Designing a minibinder against NAD(+) kinase

How can one small protein match a surface that mixes exposed backbone, hydrophobic side chains, an acidic loop and several arginines? That is the problem at this site on NAD(+) kinase from Lentisphaerota: nonpolar groups favor burial, while polar groups need partners to replace the water they lose. All structures and outcomes here are computed, not measured.

Target sequence: MKVALYGKNAESLEKILLGKGVTVVDRHREDFDLLISYGGDGAMLGAELAYPQRLKMPVRDVETAPHCPLHSVGNQIDAMLAGKLKVTKMMKLVGMTGNVKRYAINDIFIHNMNNVSALRYQVKIDDDIYAREVVGDGVGVSTVHGSTAYYRSITHGSFRVGIGIAFSNSTELLNHLVLKEESIIKVRILRGPSELVFDNSPESVKLSEGDIVTIRKSEKTAQMLGLEVFMCPECRRIRREQRAIGFEDIPL

Starting binder: MEKYKGLVNIAVTEKGNVYYSILNQDEDMDDLEEADSYQQKKVFEILEGDLNKDIKIIEKMEDSDGNEYEVELIYSAKKKRIEITITDLSDE

The two are predicted to dock like this:
């Protein structure tokens, strides 16, 4: 089995992998059977953007992401070699405008590019008008996996079934929604320069007045090995407890 | 027994399509995984039913680890809201 590495500090895994008899190859040669993304959710998203649909094992960075005793990096690699990890097909979204298509694991958002005036847009869901004109900073669609990211920062909620739409700083009293995963969202730009963003991609798509963005569940998925370890609830609880900050913890 | 609470509102488009919005949700609810997924499937079942009538669902379920939960959903036709409570029955 040939393994390639992705992430800022991923070279630190080479010695562990070599010690366990795993062949490590350069990811740019693209002859790997498995890509390990080392870091957090951002590394996992970046790995899928760079190598779409290739089998990946996300592994959290040990220096910034403590884990329960069962899910050390060494134990995850042992479980991989023993064939004990599940392959999960993660849902992706596709965003389409004109002849352009873009894909995301977490979310696709339309952001206002003008710091001094609001973006104006119309929202249709399943060919039915939900909002004729929204004035705000933007709007986005999230997968279940993305519902704990930007969607949660806007809505203070998350979901495990369907897809979600969230409205960033709208002046109107709009509900953020959870929709059936087959729902189709269309956003028409009515006024103001904006851009379409997808996951943590450094690239965006410029949008102009009159442009329509269609967002829906993609036929493409992301193939993840051991997502049950990467998303372990006990590991997540430990990380949350380590990051807690009270008034006594604020520097003078 | 530990309880986890959520509150959702019914949202309707111009043509009468029905979706929901999350008004409030305990942060720890997503740690329950299968029980959280179970209640959300029940929300979609309520959305497909007769929304002019009050609906109450109380069901027990067991996750794949053997943990037991009681999932309660109370839909108010007057308020167009669903109150959700998941009770962890494993810790007595």
């Amino acid at each position: 089995m040939k393994v390639a590495l992705y992430g800022k500090n991923a070279e630190s895994l080479e010695k562990i992998l070599l010690g366990k008899g795993v062949t490590v190859v350069d990811r740019h040669r693209e002859d790997f059977d498995l890509l390990i993304s080392y870091g957090g959710d951002g590394a996992m998203l970046g790995a899928e953007l760079a190598y779409p649909q290739r089998l990946k094992m996300p592994v959290r960075d040990v220096e910034t992401a403590p884990h329960c005793p069962l899910h050390s990096v060494g134990n995850q690699i042992d479980a991989m070699l023993a064939g004990k990890l599940k392959v999960t097909k993660m849902m992706k979204l596709v965003g389409m405008t004109g002849n352009v298509k873009r894909y995301a694991i977490n979310d696709i958002f339309i952001h206002n590019m003008n710091n001094v005036s609001a973006l104006r847009y119309q929202v249709k869901i399943d060919d039915d008008i939900y909002a004729r004109e929204v004035v705000g900073d933007g709007v986005g669609v999230s997968t279940v996996h993305g519902s704990t990211a930007y969607y949660r920062s806007i809505t203070h909620g998350s979901f495990r079934v369907g897809i979600g739409i969230a409205f960033s700083n709208s002046t109107e009293l709009l509900n953020h929604l959870v929709l059936k995963e087959e729902s189709i969202i269309k956003v028409r730009i009515l006024r103001g320069p904006s851009e379409l963003v997808f996951d943590n991609s450094p690239e965006s798509v410029k949008l102009s007045e009159g442009d329509i963005v269609t967002i829906r569940k993609s036929e493409k998925t992301a193939q993840m090995l051991g997502l049950e370890v990467f998303m372990c609830p006990e590991c997540r609880r430990i990380r949350r407890e380590q990051r807690a900050i009270g008034f006594e913890d604020i520097p003078l | 027994m530990e309880k986890y609470k959520g509150l959702v509102n019914i949202a309707v488009t111009e043509k009468g399509n029905v979706y929901y919005s999350i008004l409030n949700q305990d942060e720890d609810m997503d740690d329950l995984e299968e029980a959280d997924s179970y209640q959300q499937k029940k929300v979609f079942e309520i959305l497909e039913g007769d929304l002019n009538k009050d609906i109450k669902i109380i069901e027990k379920m067991e996750d794949s680890d053997g943990n037991e939960y009681e999932v309660e959903l109370i839909y108010s036709a007057k308020k167009k809201r669903i109150e959700i409570t998941i009770t962890d029955l494993s810790d007595e």

Residues belong to the binder unless marked as the target's. Initially, Y20 in the second strand pairs backbone to backbone with target V178, residues 13 to 17 lie near target D128, and the second helix rests against target R160 and V161. Each mutant is made from the running best and compared with it.

1. What does T13D/D36E/S37W do to the starting design? Prediction: It makes a far poorer predicted binder. No reliable pose emerges, so only the old contacts offer clues. T13 hydrogen-bonds to target D128, which could repel an aspartate. D36 forms a salt bridge with target R160, and a bulky tryptophan next door might crowd it. Any of the three substitutions could be responsible.

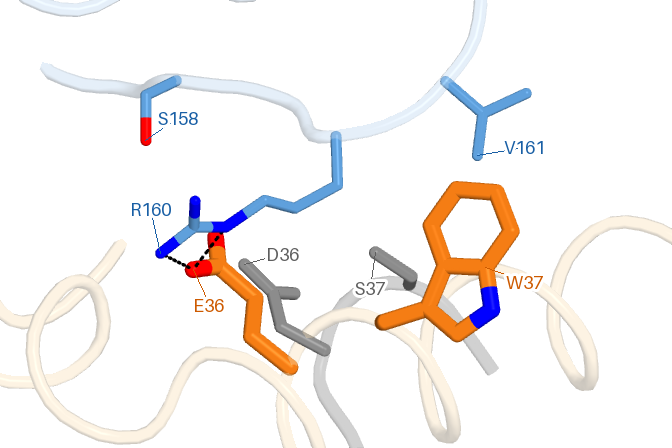
D36E and S37W, with old side chains in gray, new ones in orange, and target S158, R160 and V161 in blue. The close-ups each come from a single predicted structure, whose polar contacts are dashed; the text goes by what most predictions agree on, which may be fewer bonds.

2. How does E14V/F44Y compare? Prediction: This mutant is a far poorer predicted binder and cannot be placed with confidence. Valine cannot keep the salt bridge from E14 to target R132, while tyrosine adds a hydroxyl where F44 lies against target V161, L179 and K180. Either could be costly.

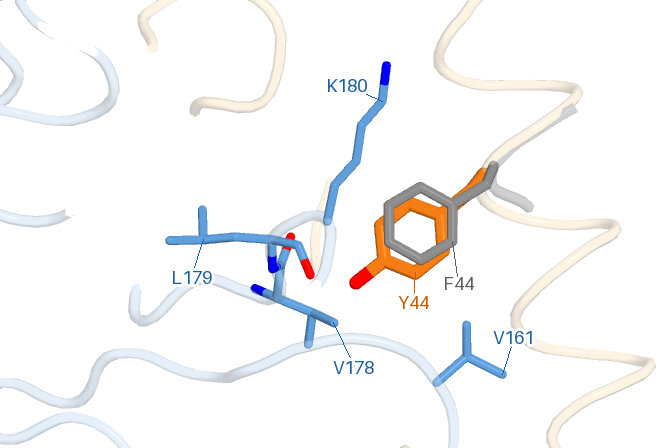
F44Y laid onto the earlier design's pose, beside target V161, V178, L179 and K180.

3. What follows from N9E/Y19H? Prediction: The result is a better predicted binder and becomes the running best. Y19 touches target I125 and L179 and hydrogen-bonds to target D126, whereas H19 rests on target L177 and L179. Nearby, S21 gains a hydrogen bond to the backbone of target H176, perhaps reflecting a closer fit of the strand. Position 9 only grazes target N175 before and after, and neither substitution can be credited alone.

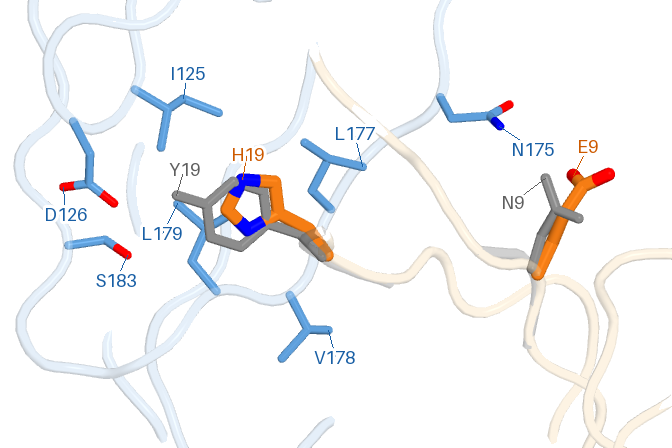
Y19H and N9E near target I125, D126, N175, L177 and L179.

4. How does E2R/T13S fare? Prediction: It is a comparable predicted binder and is not carried forward. Serine keeps the hydrogen bond to target D128 but loses threonine's packing against target D128 and Y130, suggesting that the hydroxyl matters more than the methyl. Position 2 makes no lasting contact in either form.

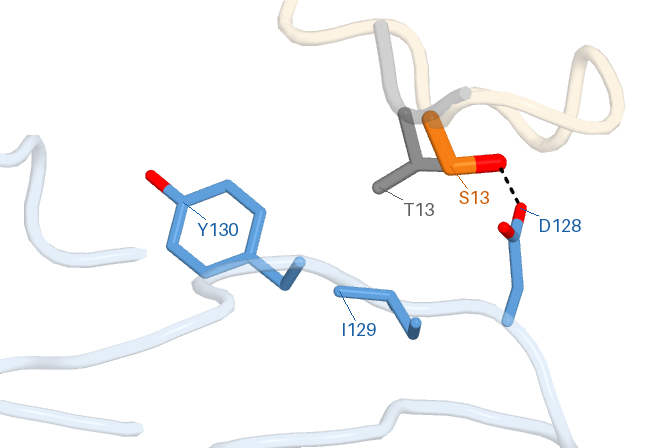
T13S beside target D128, I129 and Y130.

5. What happens with S37D/Q40Y in the second helix? Prediction: A far poorer predicted binder results, with no dependable pose. Q40 fits against target F159, R160 and V161 and hydrogen-bonds to the backbone of the last two, an arrangement that tyrosine probably cannot copy. S37 only brushes this segment, and the effect of a charge there cannot be separated out.

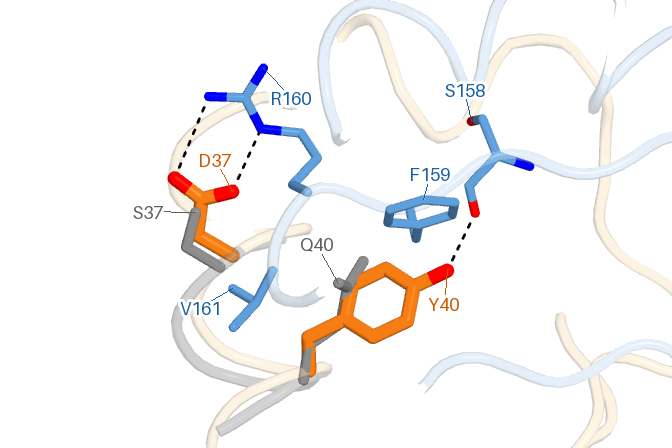
Q40Y and S37D with target S158, F159, R160 and V161.

6. Where does V8I/H19Y rank? Prediction: It is a far poorer predicted binder than the running best. The contacts do not explain this well. Y19 adds target I125 to histidine's packing partners, and several polar contacts form elsewhere, although Q25 loses its hydrogen bond to the backbone of target S158. Neither residue at position 8 steadily touches the target, so any harm from isoleucine is presumably indirect.

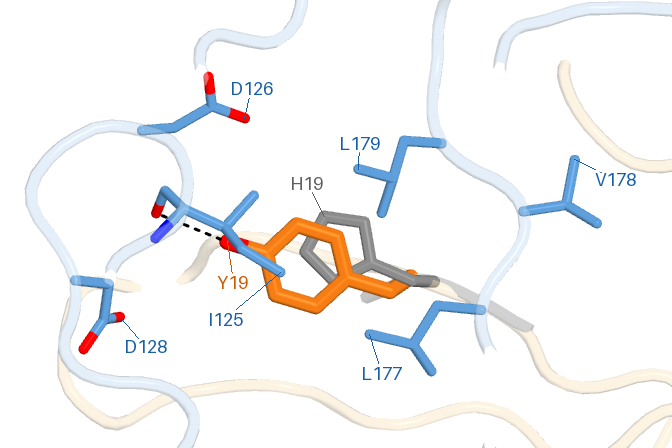
H19Y among target I125, D126, D128, L177 and L179.

7. And H19Y/S37I? Prediction: This pair gives a better predicted binder, the new running best. Y19 again adds target I125, and this time also hydrogen-bonds to target D126. I37 leans on target R160, which serine hardly reaches, plausibly using the arginine's nonpolar stem. Because mutants 6 and 7 share H19Y, the gap between them points to V8I being harmful, S37I being helpful, or both.

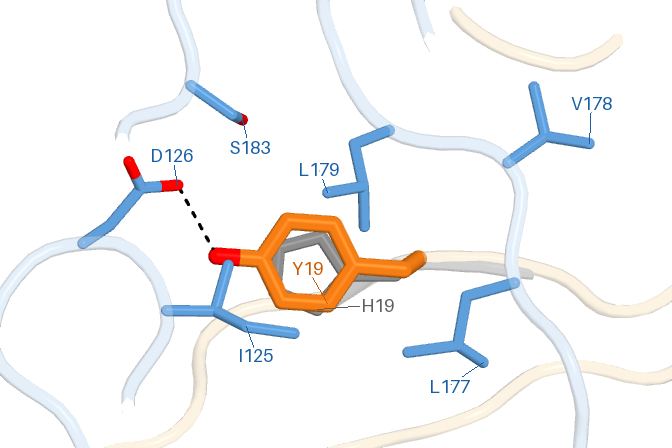
H19Y with target I125, D126, L177, L179 and S183.

8. What is the effect of E9G/E33R/E48L? Prediction: The mutant is a far poorer predicted binder and has no trustworthy pose. E33 sits against target R160 and P233, so arginine there may meet repulsion. Glycine could also loosen the first strand. In the running best, E9 only skims target N175 and E48 has no stable contact, leaving the cause unresolved.

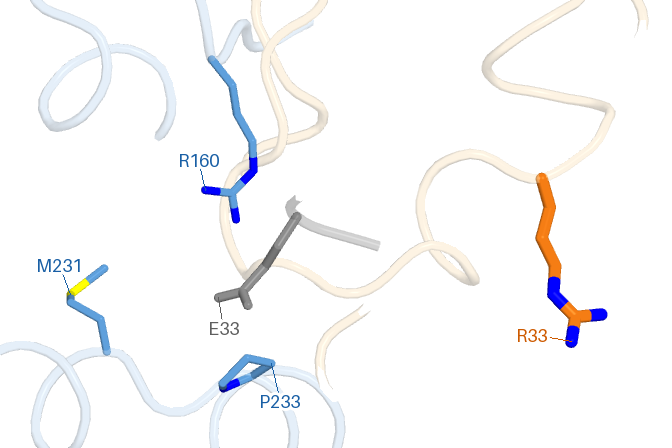
E33R laid onto the earlier design's pose, near target R160, M231 and P233.

9. What comes of Q25S/K41V? Prediction: Shortening both side chains yields a far poorer predicted binder. Q25 hydrogen-bonds to the backbone of target S158, and serine loses that contact. The bond from S21 to target H176 also goes, and D30 switches its salt bridge from target R160 to target R152. Position 41 stays marginal to the interface, so glutamine's lost reach is the likelier, though unproven, cause.

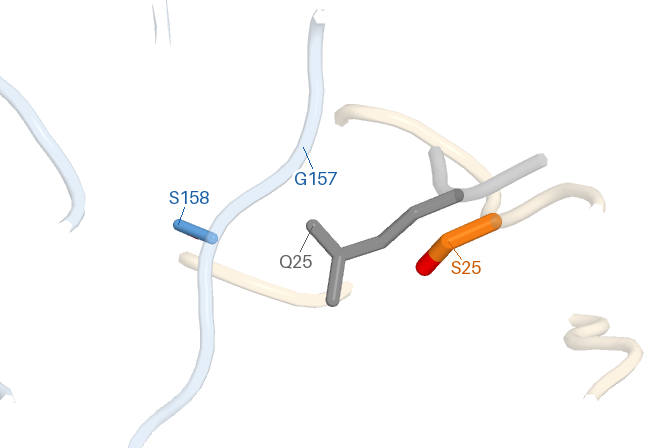
Q25S beside target G157 and S158.

10. How does I22A/F44Y perform? Prediction: It is a far poorer predicted binder. Alanine gives up the packing of I22 against target G157 and V178. Y44 hydrogen-bonds to the backbone of target V161 and L179, but loses phenylalanine's packing on the latter. The new polar bonds apparently do not repay the lost nonpolar contact.

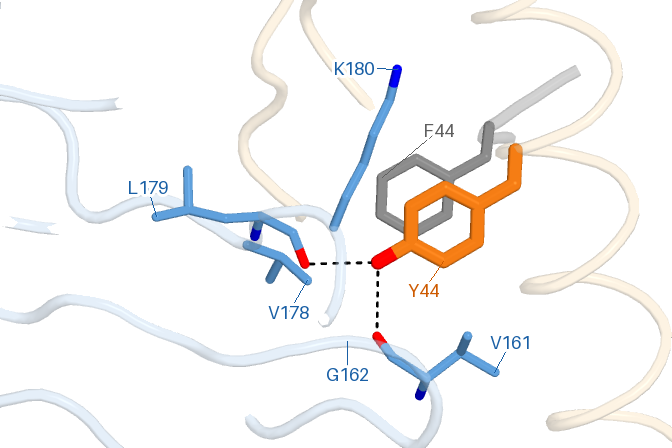
F44Y among target V161, G162, V178, L179 and K180.

11. What does E2K/A11I/D36Q change? Prediction: A better predicted binder emerges and takes over as the running best. Where A11 scarcely meets target L177, I11 packs against both it and target N175, plausibly filling spare room. Q36 keeps aspartate's contact with target R160, and position 2 still has no steady partner. Q25 and D30 also gain hydrogen bonds to target S158. I11 offers the simplest explanation, but it is not tested alone.

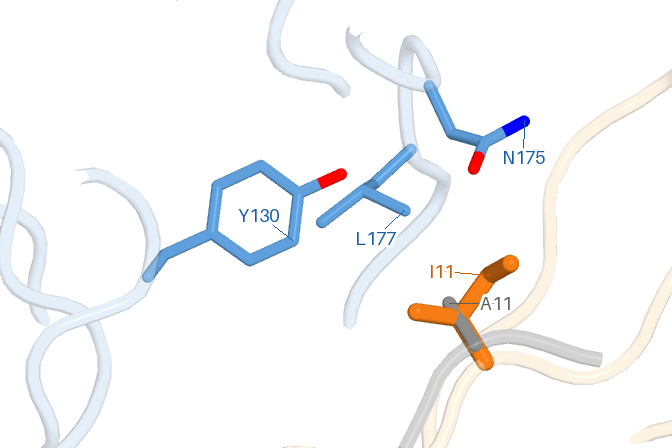
A11I with target Y130, N175 and L177.

12. What about E33D/Q36R? Prediction: As a predicted binder it is about equal, so the running best stays. The shorter D33 lets go of target R160 and P233. R36 keeps its place against target R160 and adds a hydrogen bond to the backbone of target S158. Loss and gain may cancel, or both may be minor.

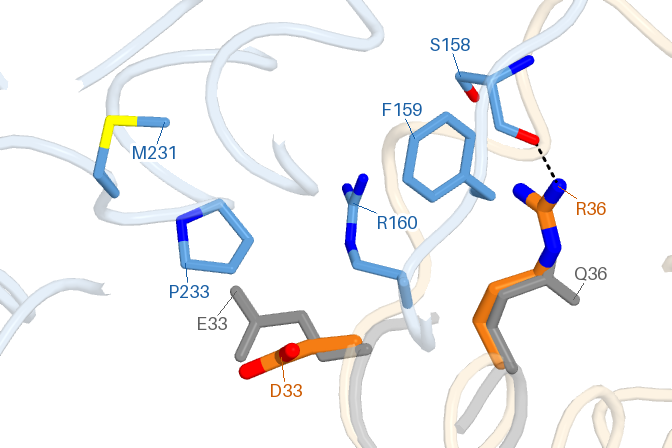
Q36R and E33D near target S158, R160, M231 and P233.

13. How does K15H/I22T turn out? Prediction: This is a far poorer predicted binder. H15 retains lysine's contacts with target D127 and D128 and adds more, but T22 loses hold of target G157 and V178. The salt bridge from E14 to target R132 and the bond from Q25 to the target backbone also disappear. Together with mutant 10, this suggests that position 22 needs hydrophobic bulk.

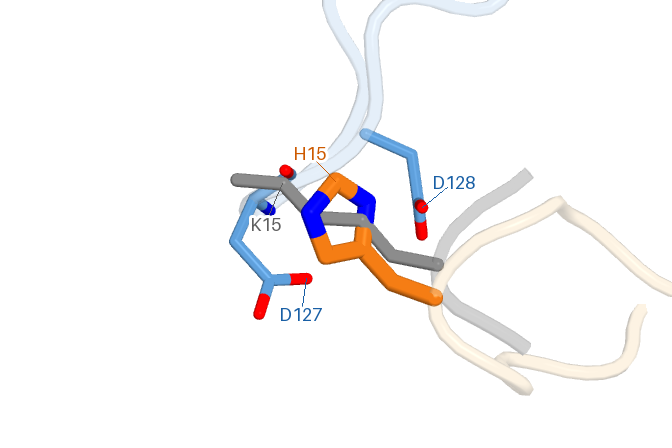
K15H beside target D127 and D128.

14. What results from E14Q/F44P? Prediction: The pair produces a far poorer predicted binder. Neutral Q14 loses the salt bridge to target R132, and P44 abandons the ring's contacts with target V161, L179 and K180. Proline may also distort the second helix, since it lacks a backbone NH. The two effects cannot be disentangled.

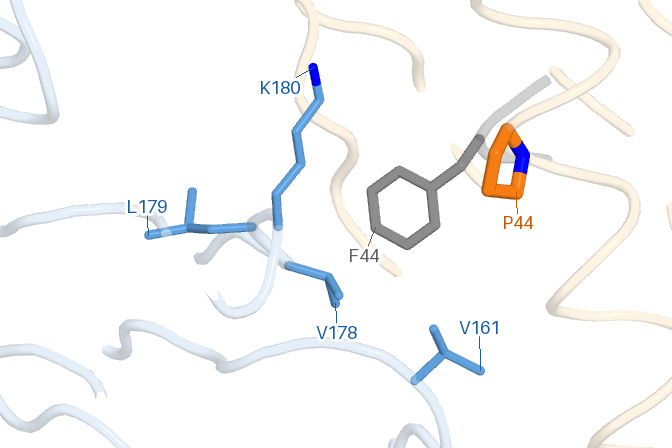
F44P with target V161, V178, L179 and K180.

15. Where does K15D/Q40Y stand? Prediction: It is a poorer predicted binder. D15 loses lysine's hydrogen bonds to target D127 and D128 and brings negative charge close to the latter. Y40 still packs against the target, but trades glutamine's bonds to the backbone of target R160 and V161 for bonding to target S158. Both repulsion and this exchange may contribute.

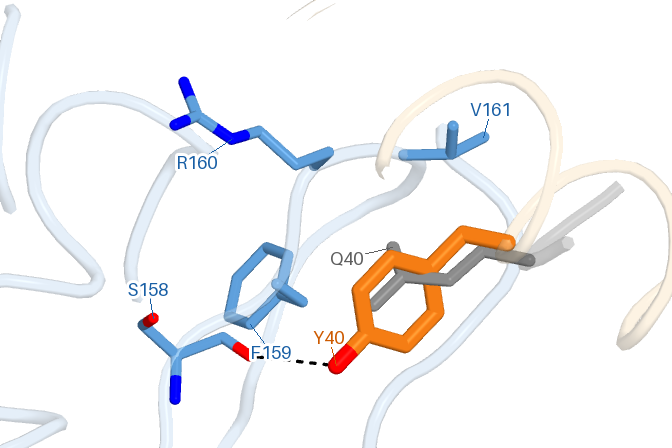
Q40Y against target S158, F159, R160 and V161.

The best design overall is mutant 11, which carries E2K/N9E/A11I/D36Q/S37I relative to the start. It is a far better predicted binder than the starting design, with a confidently modelled interface.

Final sequence: MKKYKGLVEIIVTEKGNVYYSILNQDEDMDDLEEAQIYQQKKVFEILEGDLNKDIKIIEKMEDSDGNEYEVELIYSAKKKRIEITITDLSDE

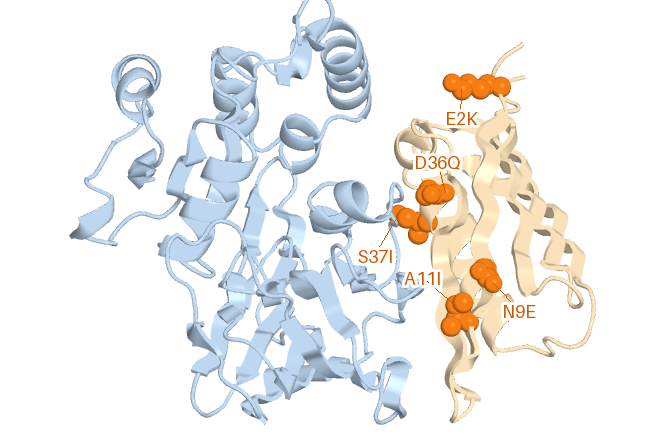
The final complex, with the target in pale blue, the binder in pale orange, and side chains that differ from the start as orange spheres.

What does this target want from a binder? The predictions favor a strand paired with target V178 through Y20 and flanked by hydrophobic side chains: isoleucine at 11, 22 and 37, phenylalanine at 44, and a ring at 19, where tyrosine and histidine each appear in an improved mutant. Around these, they favor glutamines at 25 and 40 to reach the target backbone, a small hydroxyl at 13 and lysine at 15 for the acidic loop, and acids at 14, 30 and 31 facing target R132, R152 and R240. Positions 2 and 36 appear more tolerant.

The predictions argue against acids at 13 or 15, smaller residues at 22 or 25, loss of the charge at 14, tyrosine at 40, and tyrosine or proline at 44. Isoleucine at 8, arginine at 33, and tryptophan or aspartate at 37 are also suspect. Because every mutant combines substitutions, each of these preferences remains an inference.